# A nanobody against a clostridial thioredoxin

An exposed isoleucine, on a helix near the end of the chain, marked the site addressed on this target, a thiol-disulfide isomerase and thioredoxin from Clostridium. It lay in a hydrophobic patch rimmed by charged residues.

Target sequence: MVKLNSLQEIEEYIKSNDISFLYFGNETCGVCTALLPKIIEILKRYPNIKMAYIEIDDVKLAMERYSIFTIPVILLYVEGKETIREARFISVNDVEEKLKRISTIYK

Starting nanobody: QVQLVESGGGLVQAGGSLRLSCAASGISIDNLVMAWYRQDPGKQRALVARIFRRRFINYDDSVKGRFTISRDNAKNTVHLQMNSLKPEDTAVYYCNAYDIVRNVNYWGQGTQVTVSS

Folding the sequences together gives this model.
Amino acid sequence: MVKLNSLQEIEEYIKSNDISFLYFGNETCGVCTALLPKIIEILKRYPNIKMAYIEIDDVKLAMERYSIFTIPVILLYVEGKETIREARFISVNDVEEKLKRISTIYK
Amino acid sequence: QVQLVESGGGLVQAGGSLRLSCAASGISIDNLVMAWYRQDPGKQRALVARIFRRRFINYDDSVKGRFTISRDNAKNTVHLQMNSLKPEDTAVYYCNAYDIVRNVNYWGQGTQVTVSS
């Protein structure tokens, strides 16, 4: 799992991958630490979707740049454009359903 | 009210070209999967070409190298350039917009393409 440590690294990750899955969290957030392993397991089934983790306290400028007002937040980018945004009460099943639909369209 | 309006169909001789256009209103196509389907009498609609963003493009094998799908997000339009047309391409062609996040489809009324031998 890739960890991104600056706005520049996040922007470059989005630009360099067809499909980027960004997980914004905090290691002291119980919901974040409980959800993250479930998300990692899901992403194993979608190798074309490139996951990265952002510790939001290390990249506080990302809160304004990506409109992050709570954690955890999942952002999915396709060809540099935000396509999925999940926040607060994130359903693992809803996330995977959307990933499946996107993966089906990708060739 | 969401509408998709196809245009550019018609009668053409084999070997000719047509350019289909689909104009969307009431919704931005920016985040939609846009596609062209064809329907033969008594059959279900079949995918001809599909585009999401710039690089997620699929074609039915029968049209590869002859048809090109494109989108213009600024004009909210999608096109199908149909070259080297064959009588087998005769069908009603439908524009489709798919909201992948909401799992919702929108359809146009269709435009007839007739290719004479």
């Amino acid at each position: 799992m890739v960890k991104l440590n600056s706005l520049q690294e996040i922007e470059e990750y989005i630009k360099s991958n067809d499909i980027s899955f960004l997980y914004f969290g905090n290691e002291t957030c119980g919901v974040c630490t409980a959800l993250l392993p479930k998300i990692i397991e899901i992403l194993k089934r979608y190798p074309n979707i490139k996951m990265a983790y952002i510790e939001i306290d290390d990249v506080k400028l990302a809160m304004e740049r990506y409109s992050i007002f709570t954690i955890p937040v999942i952002l999915l980018y396709v060809e540099g454009k935000e396509t999925i945004r999940e926040a607060r009460f994130i359903s693992v099943n809803d996330v995977e359903e959307k990933l499946k639909r996107i993966s089906t369209i990708y060739k | 009210q969401v509408q998709l309006v196809e245009s550019g169909g018609g009668l053409v001789q084999a070997g000719g070209s047509l350019r289909l256009s689909c104009a969307a209103s009431g919704i931005s196509i920016d985040n939609l999967v846009m596609a062209w389907y064809r329907q033969d009498p008594g059959k279900q609609r079949a995918l001809v070409a599909r585009i999401f963003r710039r690089r997620f493009i699929n074609y039915d094998d029968s049209v590869k190298g002859r048809f090109t799908i494109s989108r213009d997000n600024a004009k909210n339009t999608v096109h199908l350039q149909m070259n080297s047309l064959k009588p087998e391409d005769t069908a009603v062609y439908y524009c489709n917009a798919y909201d992948i996040v909401r799992n919702v489809n929108y359809w146009g009324q269709g435009t007839q393409v007739t290719v004479s031998s």

Numbering is sequential along each chain, following no antibody scheme. The binder's CDR2 loop covered target Val78, Glu79 and that isoleucine, Ile105, while CDR3 met target Arg101. Each round altered the baseline, the best binder so far. All structures and outcomes were computed, and none was confirmed by experiment.

## Arginine 54 to glutamate, asparagine 58 to phenylalanine

With these swaps, the starting design was outperformed as a predicted binder. Glu54 kept the backbone hydrogen bond to target Glu79, and Phe58 rested against target Lys107, which asparagine had only grazed. Glutamate may have eased repulsion within an arginine-rich loop. Both swaps entered the baseline.

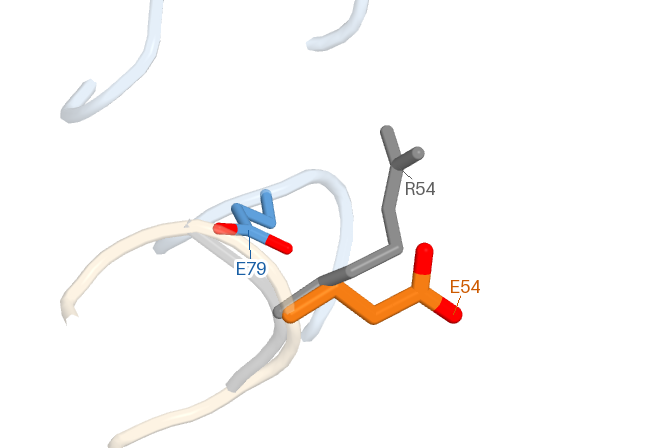
Arginine 54 to glutamate beside target Glu79, with the old side chain gray, the new orange and the target blue. Each close-up shows one of several predicted models, with close polar atoms joined by dashes; some don't hold up in repeat predictions, and the text doesn't count them.

## Arginine 53 to glycine, glutamate 54 to arginine

What this pair did was sharply reduce predicted binding. Binder Arg53 had lain along target Glu79 and Lys81, hydrogen-bonding to Thr83 and the Val78 backbone. Glycine has no side chain to do this, and the variant could not be placed reliably. The baseline stood.

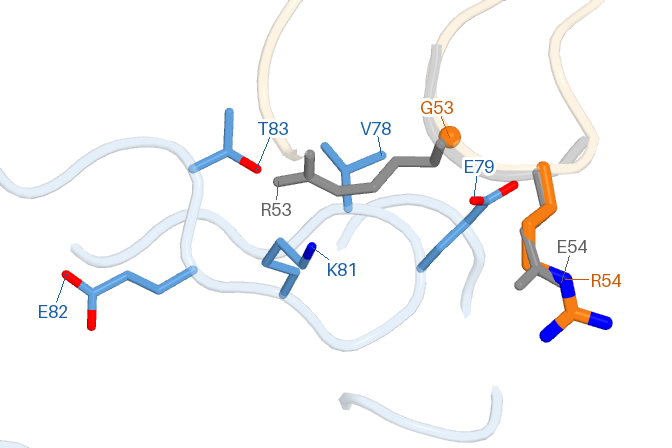
Arginine 53 to glycine and glutamate 54 to arginine, near target Val78, Glu79, Lys81 and Thr83.

## Phenylalanine 56 to leucine, isoleucine 57 to threonine

The predicted consequence was weakened binding, and neither swap was kept. Leu56 retained target Asp18 and Tyr106 and gained Glu79, but lost the hydrophobic Ile19, Val78 and Ile105. That loss probably mattered more than binder position 57, which made no lasting contact either way.

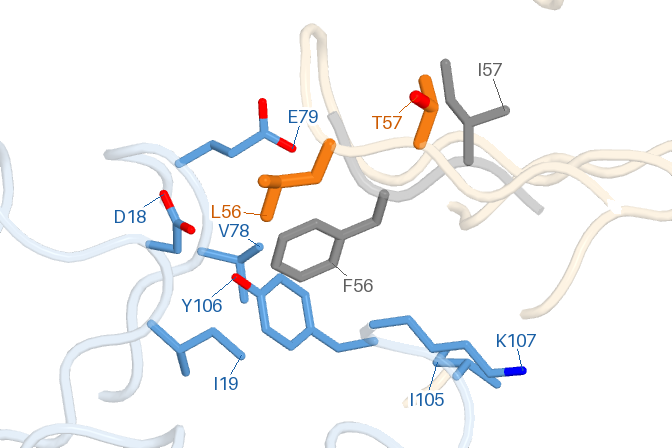
Phenylalanine 56 to leucine and isoleucine 57 to threonine, near target Asp18, Ile19, Val78, Ile105 and Tyr106.

## Phenylalanine 52 to leucine, asparagine 103 to histidine

Against this pair, the baseline remained by far the better predicted binder. Phe52 had bridged target Val78 and Ile105, whereas leucine reached only Val78. Binder Phe56 also lost Ile105, although Arg50 and Tyr98 now touched it. His103 met target Arg101 as asparagine had, making the broken bridge the likelier cause.

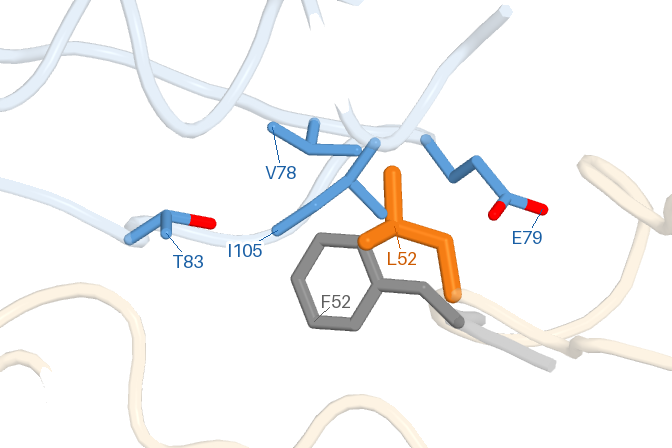
Phenylalanine 52 to leucine, near target Val78 and Ile105.

## Phenylalanine 52 to tyrosine

In essence, this swap reduced predicted binding, and it was dropped. Tyrosine held target Ile105 but lost Val78, and new packing by binder Arg50 and Val101 did not compensate. The added hydroxyl presumably suited the nonpolar patch poorly.

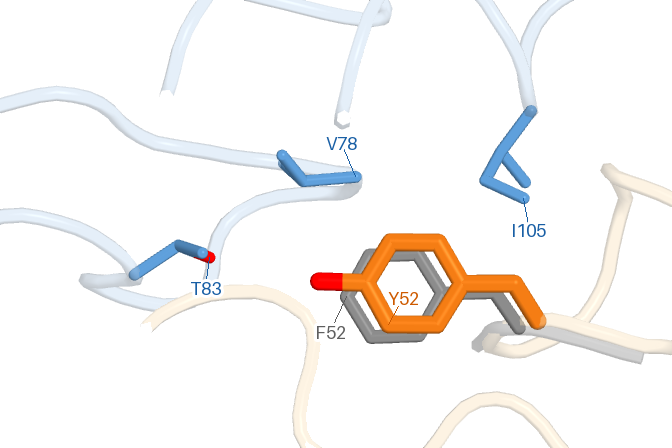
Phenylalanine 52 to tyrosine, near target Val78, Thr83 and Ile105.

## Arginine 53 to lysine

The computed consequence was greatly weakened binding, so arginine stayed. Lysine lay against target Val78 and Glu79, but lost the Lys81 contact and the hydrogen bonds to Thr83 and the Val78 backbone. Since charge was conserved, arginine's branched array of donors appeared to be what counted.

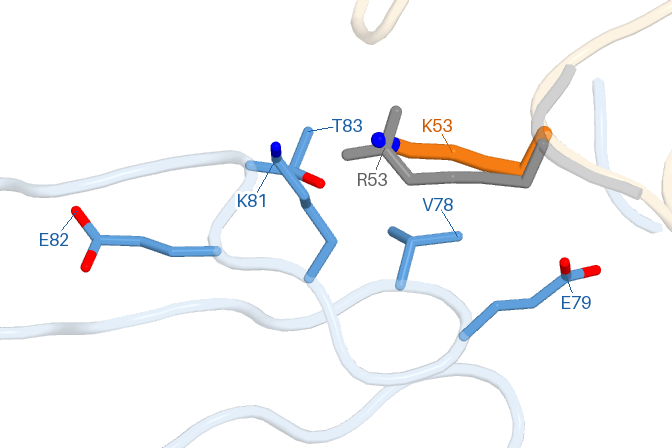
Arginine 53 to lysine, near target Val78, Glu79, Lys81 and Thr83.

## Arginine 55 to tyrosine, valine 101 to isoleucine

The baseline was predicted to bind far better than this variant and was retained. Binder Arg55 had formed a salt bridge with target Asp18, and Val101 a backbone hydrogen bond with target Arg101. Tyrosine cannot supply that charge, but without a dependable model of the complex the cause remained open.

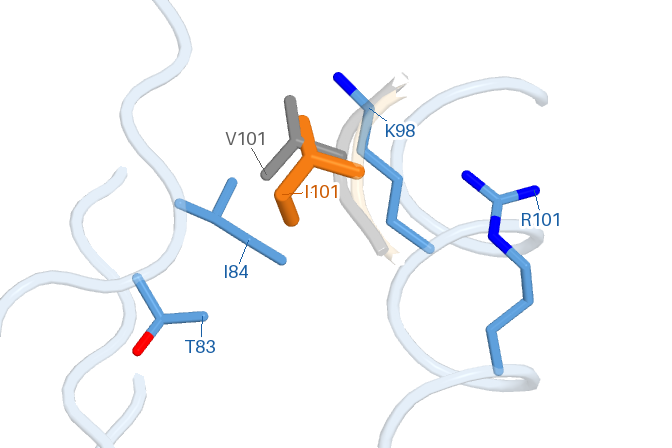
Valine 101 to isoleucine, near target Thr83, Ile84, Lys98 and Arg101.

## Tyrosine 98 to glycine

What this swap did was cut predicted binding severely, and it was discarded. Tyr98 had merely brushed target Arg101 and glycine made no stable contact, so the contacts explained little. The ring may have supported the shape of CDR3.

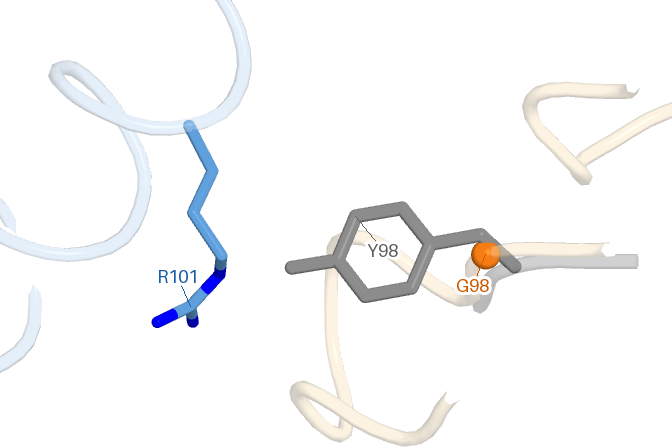
Tyrosine 98 to glycine, near target Arg101.

## Tyrosine 98 to tryptophan

The predicted consequence was strengthened binding. Trp98 packed against target Arg101, which tyrosine had scarcely reached, and binder Val101 gained contact with target Lys98. The broader indole ring plausibly offered the arginine more surface to lie on. Trp98 joined the baseline.

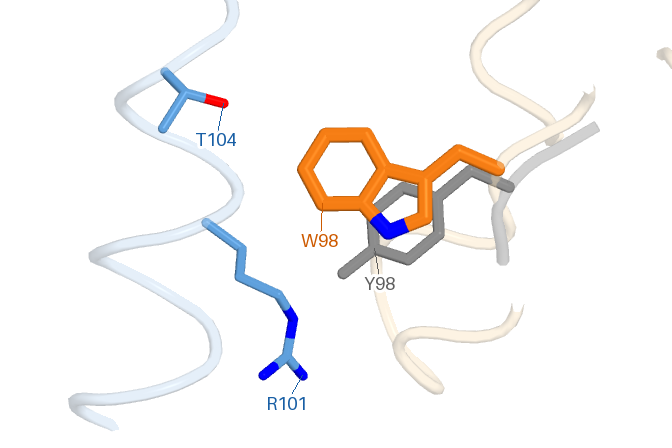
Tyrosine 98 to tryptophan, near target Arg101 and Thr104.

## Isoleucine 100 to serine, valine 101 to leucine

These swaps left the baseline much the better predicted binder. Binder Ile100 had nestled against target Arg101 and Ile102, and binder Val101 against target Thr83 and Lys98, both making backbone hydrogen bonds to Arg101. No trustworthy bound arrangement emerged, perhaps because losing these β-branched side chains disturbed both packing and loop shape.

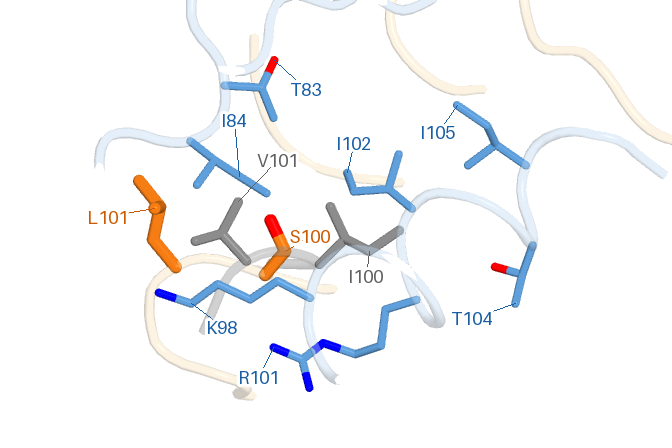
Isoleucine 100 to serine and valine 101 to leucine, laid onto the earlier pose near target Thr83, Lys98, Arg101 and Ile102.

## Phenylalanine 58 to asparagine

Essentially, this reversal left predicted binding as it was, and Phe58 stayed. Asparagine likewise leaned on target Lys107 and added a hydrogen bond to its backbone. This hinted that the first round's gain owed more to Glu54, although the baseline had since changed.

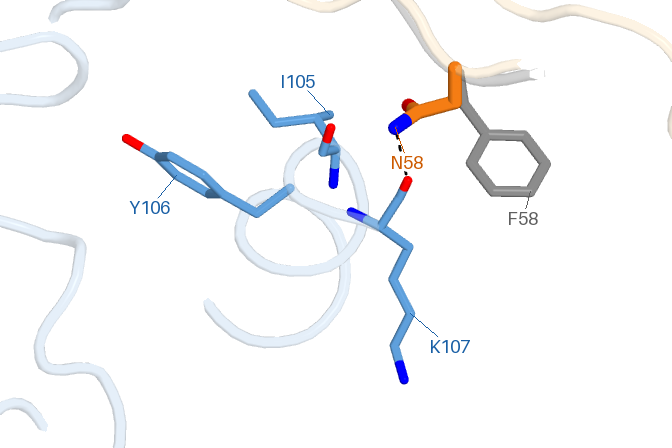
Phenylalanine 58 to asparagine, near target Ile105, Tyr106 and Lys107.

## Phenylalanine 52 to valine

The modelled consequence was much weaker binding, and the swap was rejected. Valine touched target Ile105 and Tyr106 but no longer Val78, which also lost its hydrogen bond from binder Arg53 and its packing with Phe56. The phenyl ring seemed to help seat its neighbours.

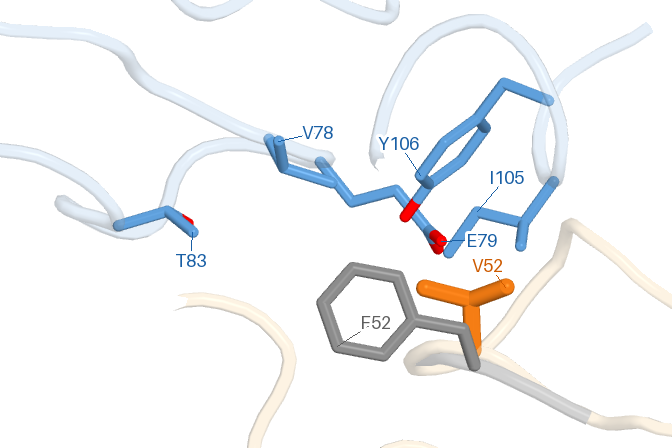
Phenylalanine 52 to valine, near target Val78, Ile105 and Tyr106.

## Arginine 53 to glycine, phenylalanine 56 to tyrosine

Faced with this pair, the baseline stayed far ahead in predicted binding. Gly53 only skimmed target Glu79, with arginine's hydrogen bonds gone. Tyr56 kept its ring contacts except target Ile105, which binder Val33 and Ile100 now met. Glycine was the likelier liability, though the effects were not separated.

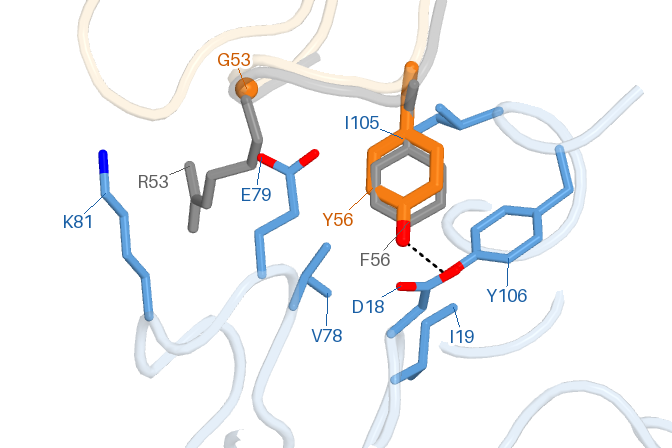
Arginine 53 to glycine and phenylalanine 56 to tyrosine, near target Asp18, Val78, Glu79 and Tyr106.

## Arginine 50 to asparagine, arginine 53 to glutamate

What these swaps did was lower predicted binding steeply, and neither survived. Binder Arg50 had hydrogen-bonded to the backbone of target Thr104, and Arg53 to Val78 and Thr83. The variant found no convincing placement. Asparagine may have been too short, while glutamate lacked arginine's donors and might have repelled target Glu79.

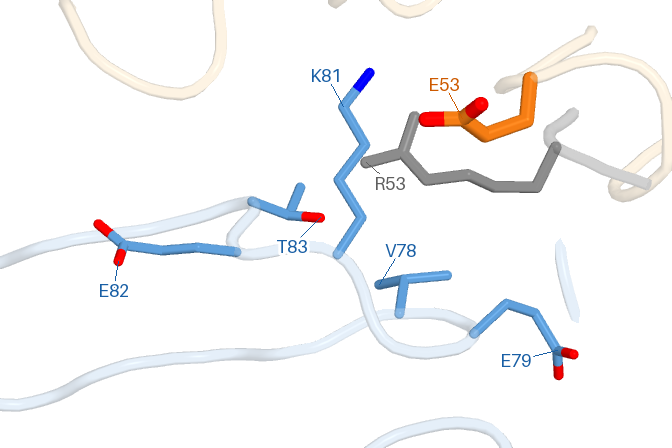
Arginine 53 to glutamate, near target Val78, Glu79, Lys81 and Thr83.

## Arginine 53 to histidine, valine 101 to isoleucine

The expected consequence was far weaker binding, so the baseline held. His53 contacted target Val78, Glu79 and Lys81 without arginine's hydrogen bonds, while Ile101 kept valine's contacts and added target Ile84. Packing apparently could not replace those bonds.

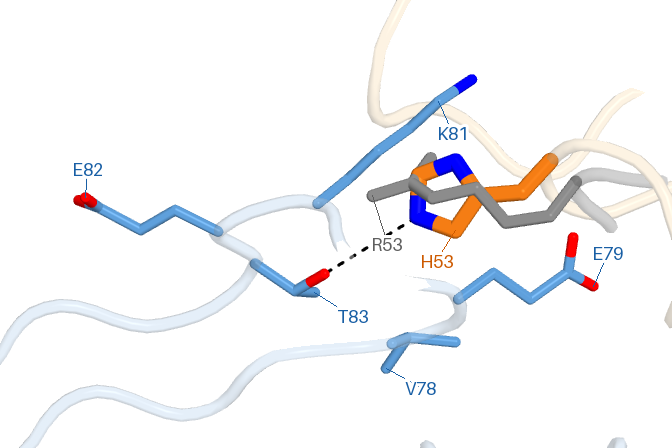
Arginine 53 to histidine, near target Val78, Glu79, Lys81 and Thr83.

## Leucine 32 to tyrosine, phenylalanine 58 to serine

With these swaps, the baseline was surpassed as a predicted binder, and both were kept. Ser58 exchanged packing against target Lys107 for a hydrogen bond to its backbone. Neither residue at binder position 32 held a steady contact, but neighbouring Asn31 gained a hydrogen bond to target Lys81, possibly through a shift in CDR1. Neither swap could be credited alone.

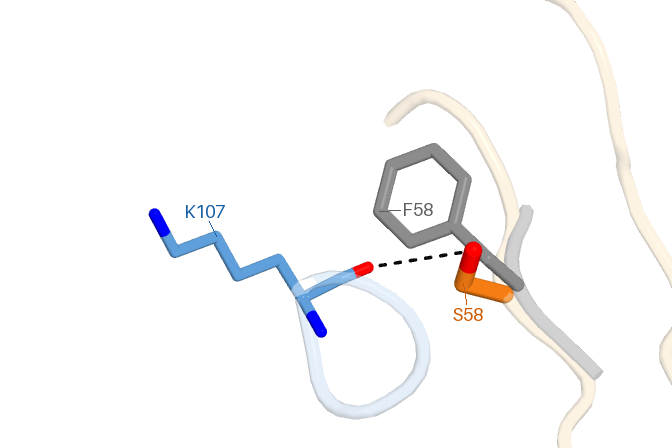
Phenylalanine 58 to serine, near target Lys107.

## The resulting design

The best design carried Tyr32, Glu54, Ser58 and Trp98. Its interface was modelled with confidence, and it was predicted to bind far better than the starting nanobody.

Final nanobody: QVQLVESGGGLVQAGGSLRLSCAASGISIDNYVMAWYRQDPGKQRALVARIFRERFISYDDSVKGRFTISRDNAKNTVHLQMNSLKPEDTAVYYCNAWDIVRNVNYWGQGTQVTVSS

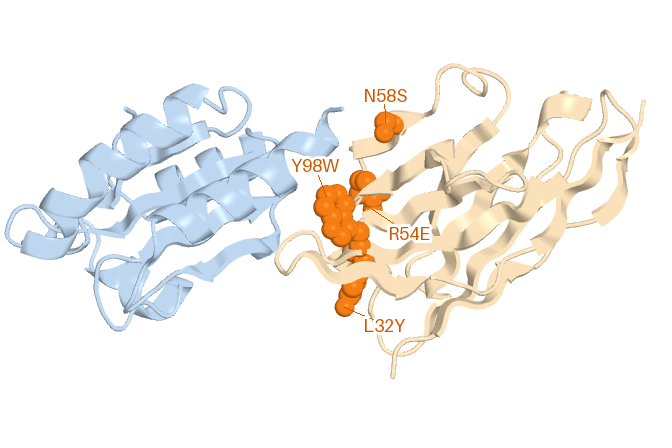
The final complex, with the target pale blue, the binder pale orange and the side chains changed from the start as orange spheres.

## What the target wanted

The predictions favored phenylalanines at binder positions 52 and 56, covering target Val78 and Ile105, and arginine at 53, hydrogen-bonding to target Thr83 and the Val78 backbone. At binder position 98 they favored a large aromatic against target Arg101, with tryptophan ahead of tyrosine.

Evidence for Phe56 came only from paired swaps, as did that for keeping binder Arg50, the salt-bridging Arg55, and the branched hydrophobics Ile100 and Val101. Position 58 tolerated either a ring or a small polar residue bonding to the backbone of target Lys107.

The changes to avoid, by these predictions, were shrinking or hydroxylating Phe52, stripping the ring from position 98, and replacing Arg53, even with a residue of the same charge.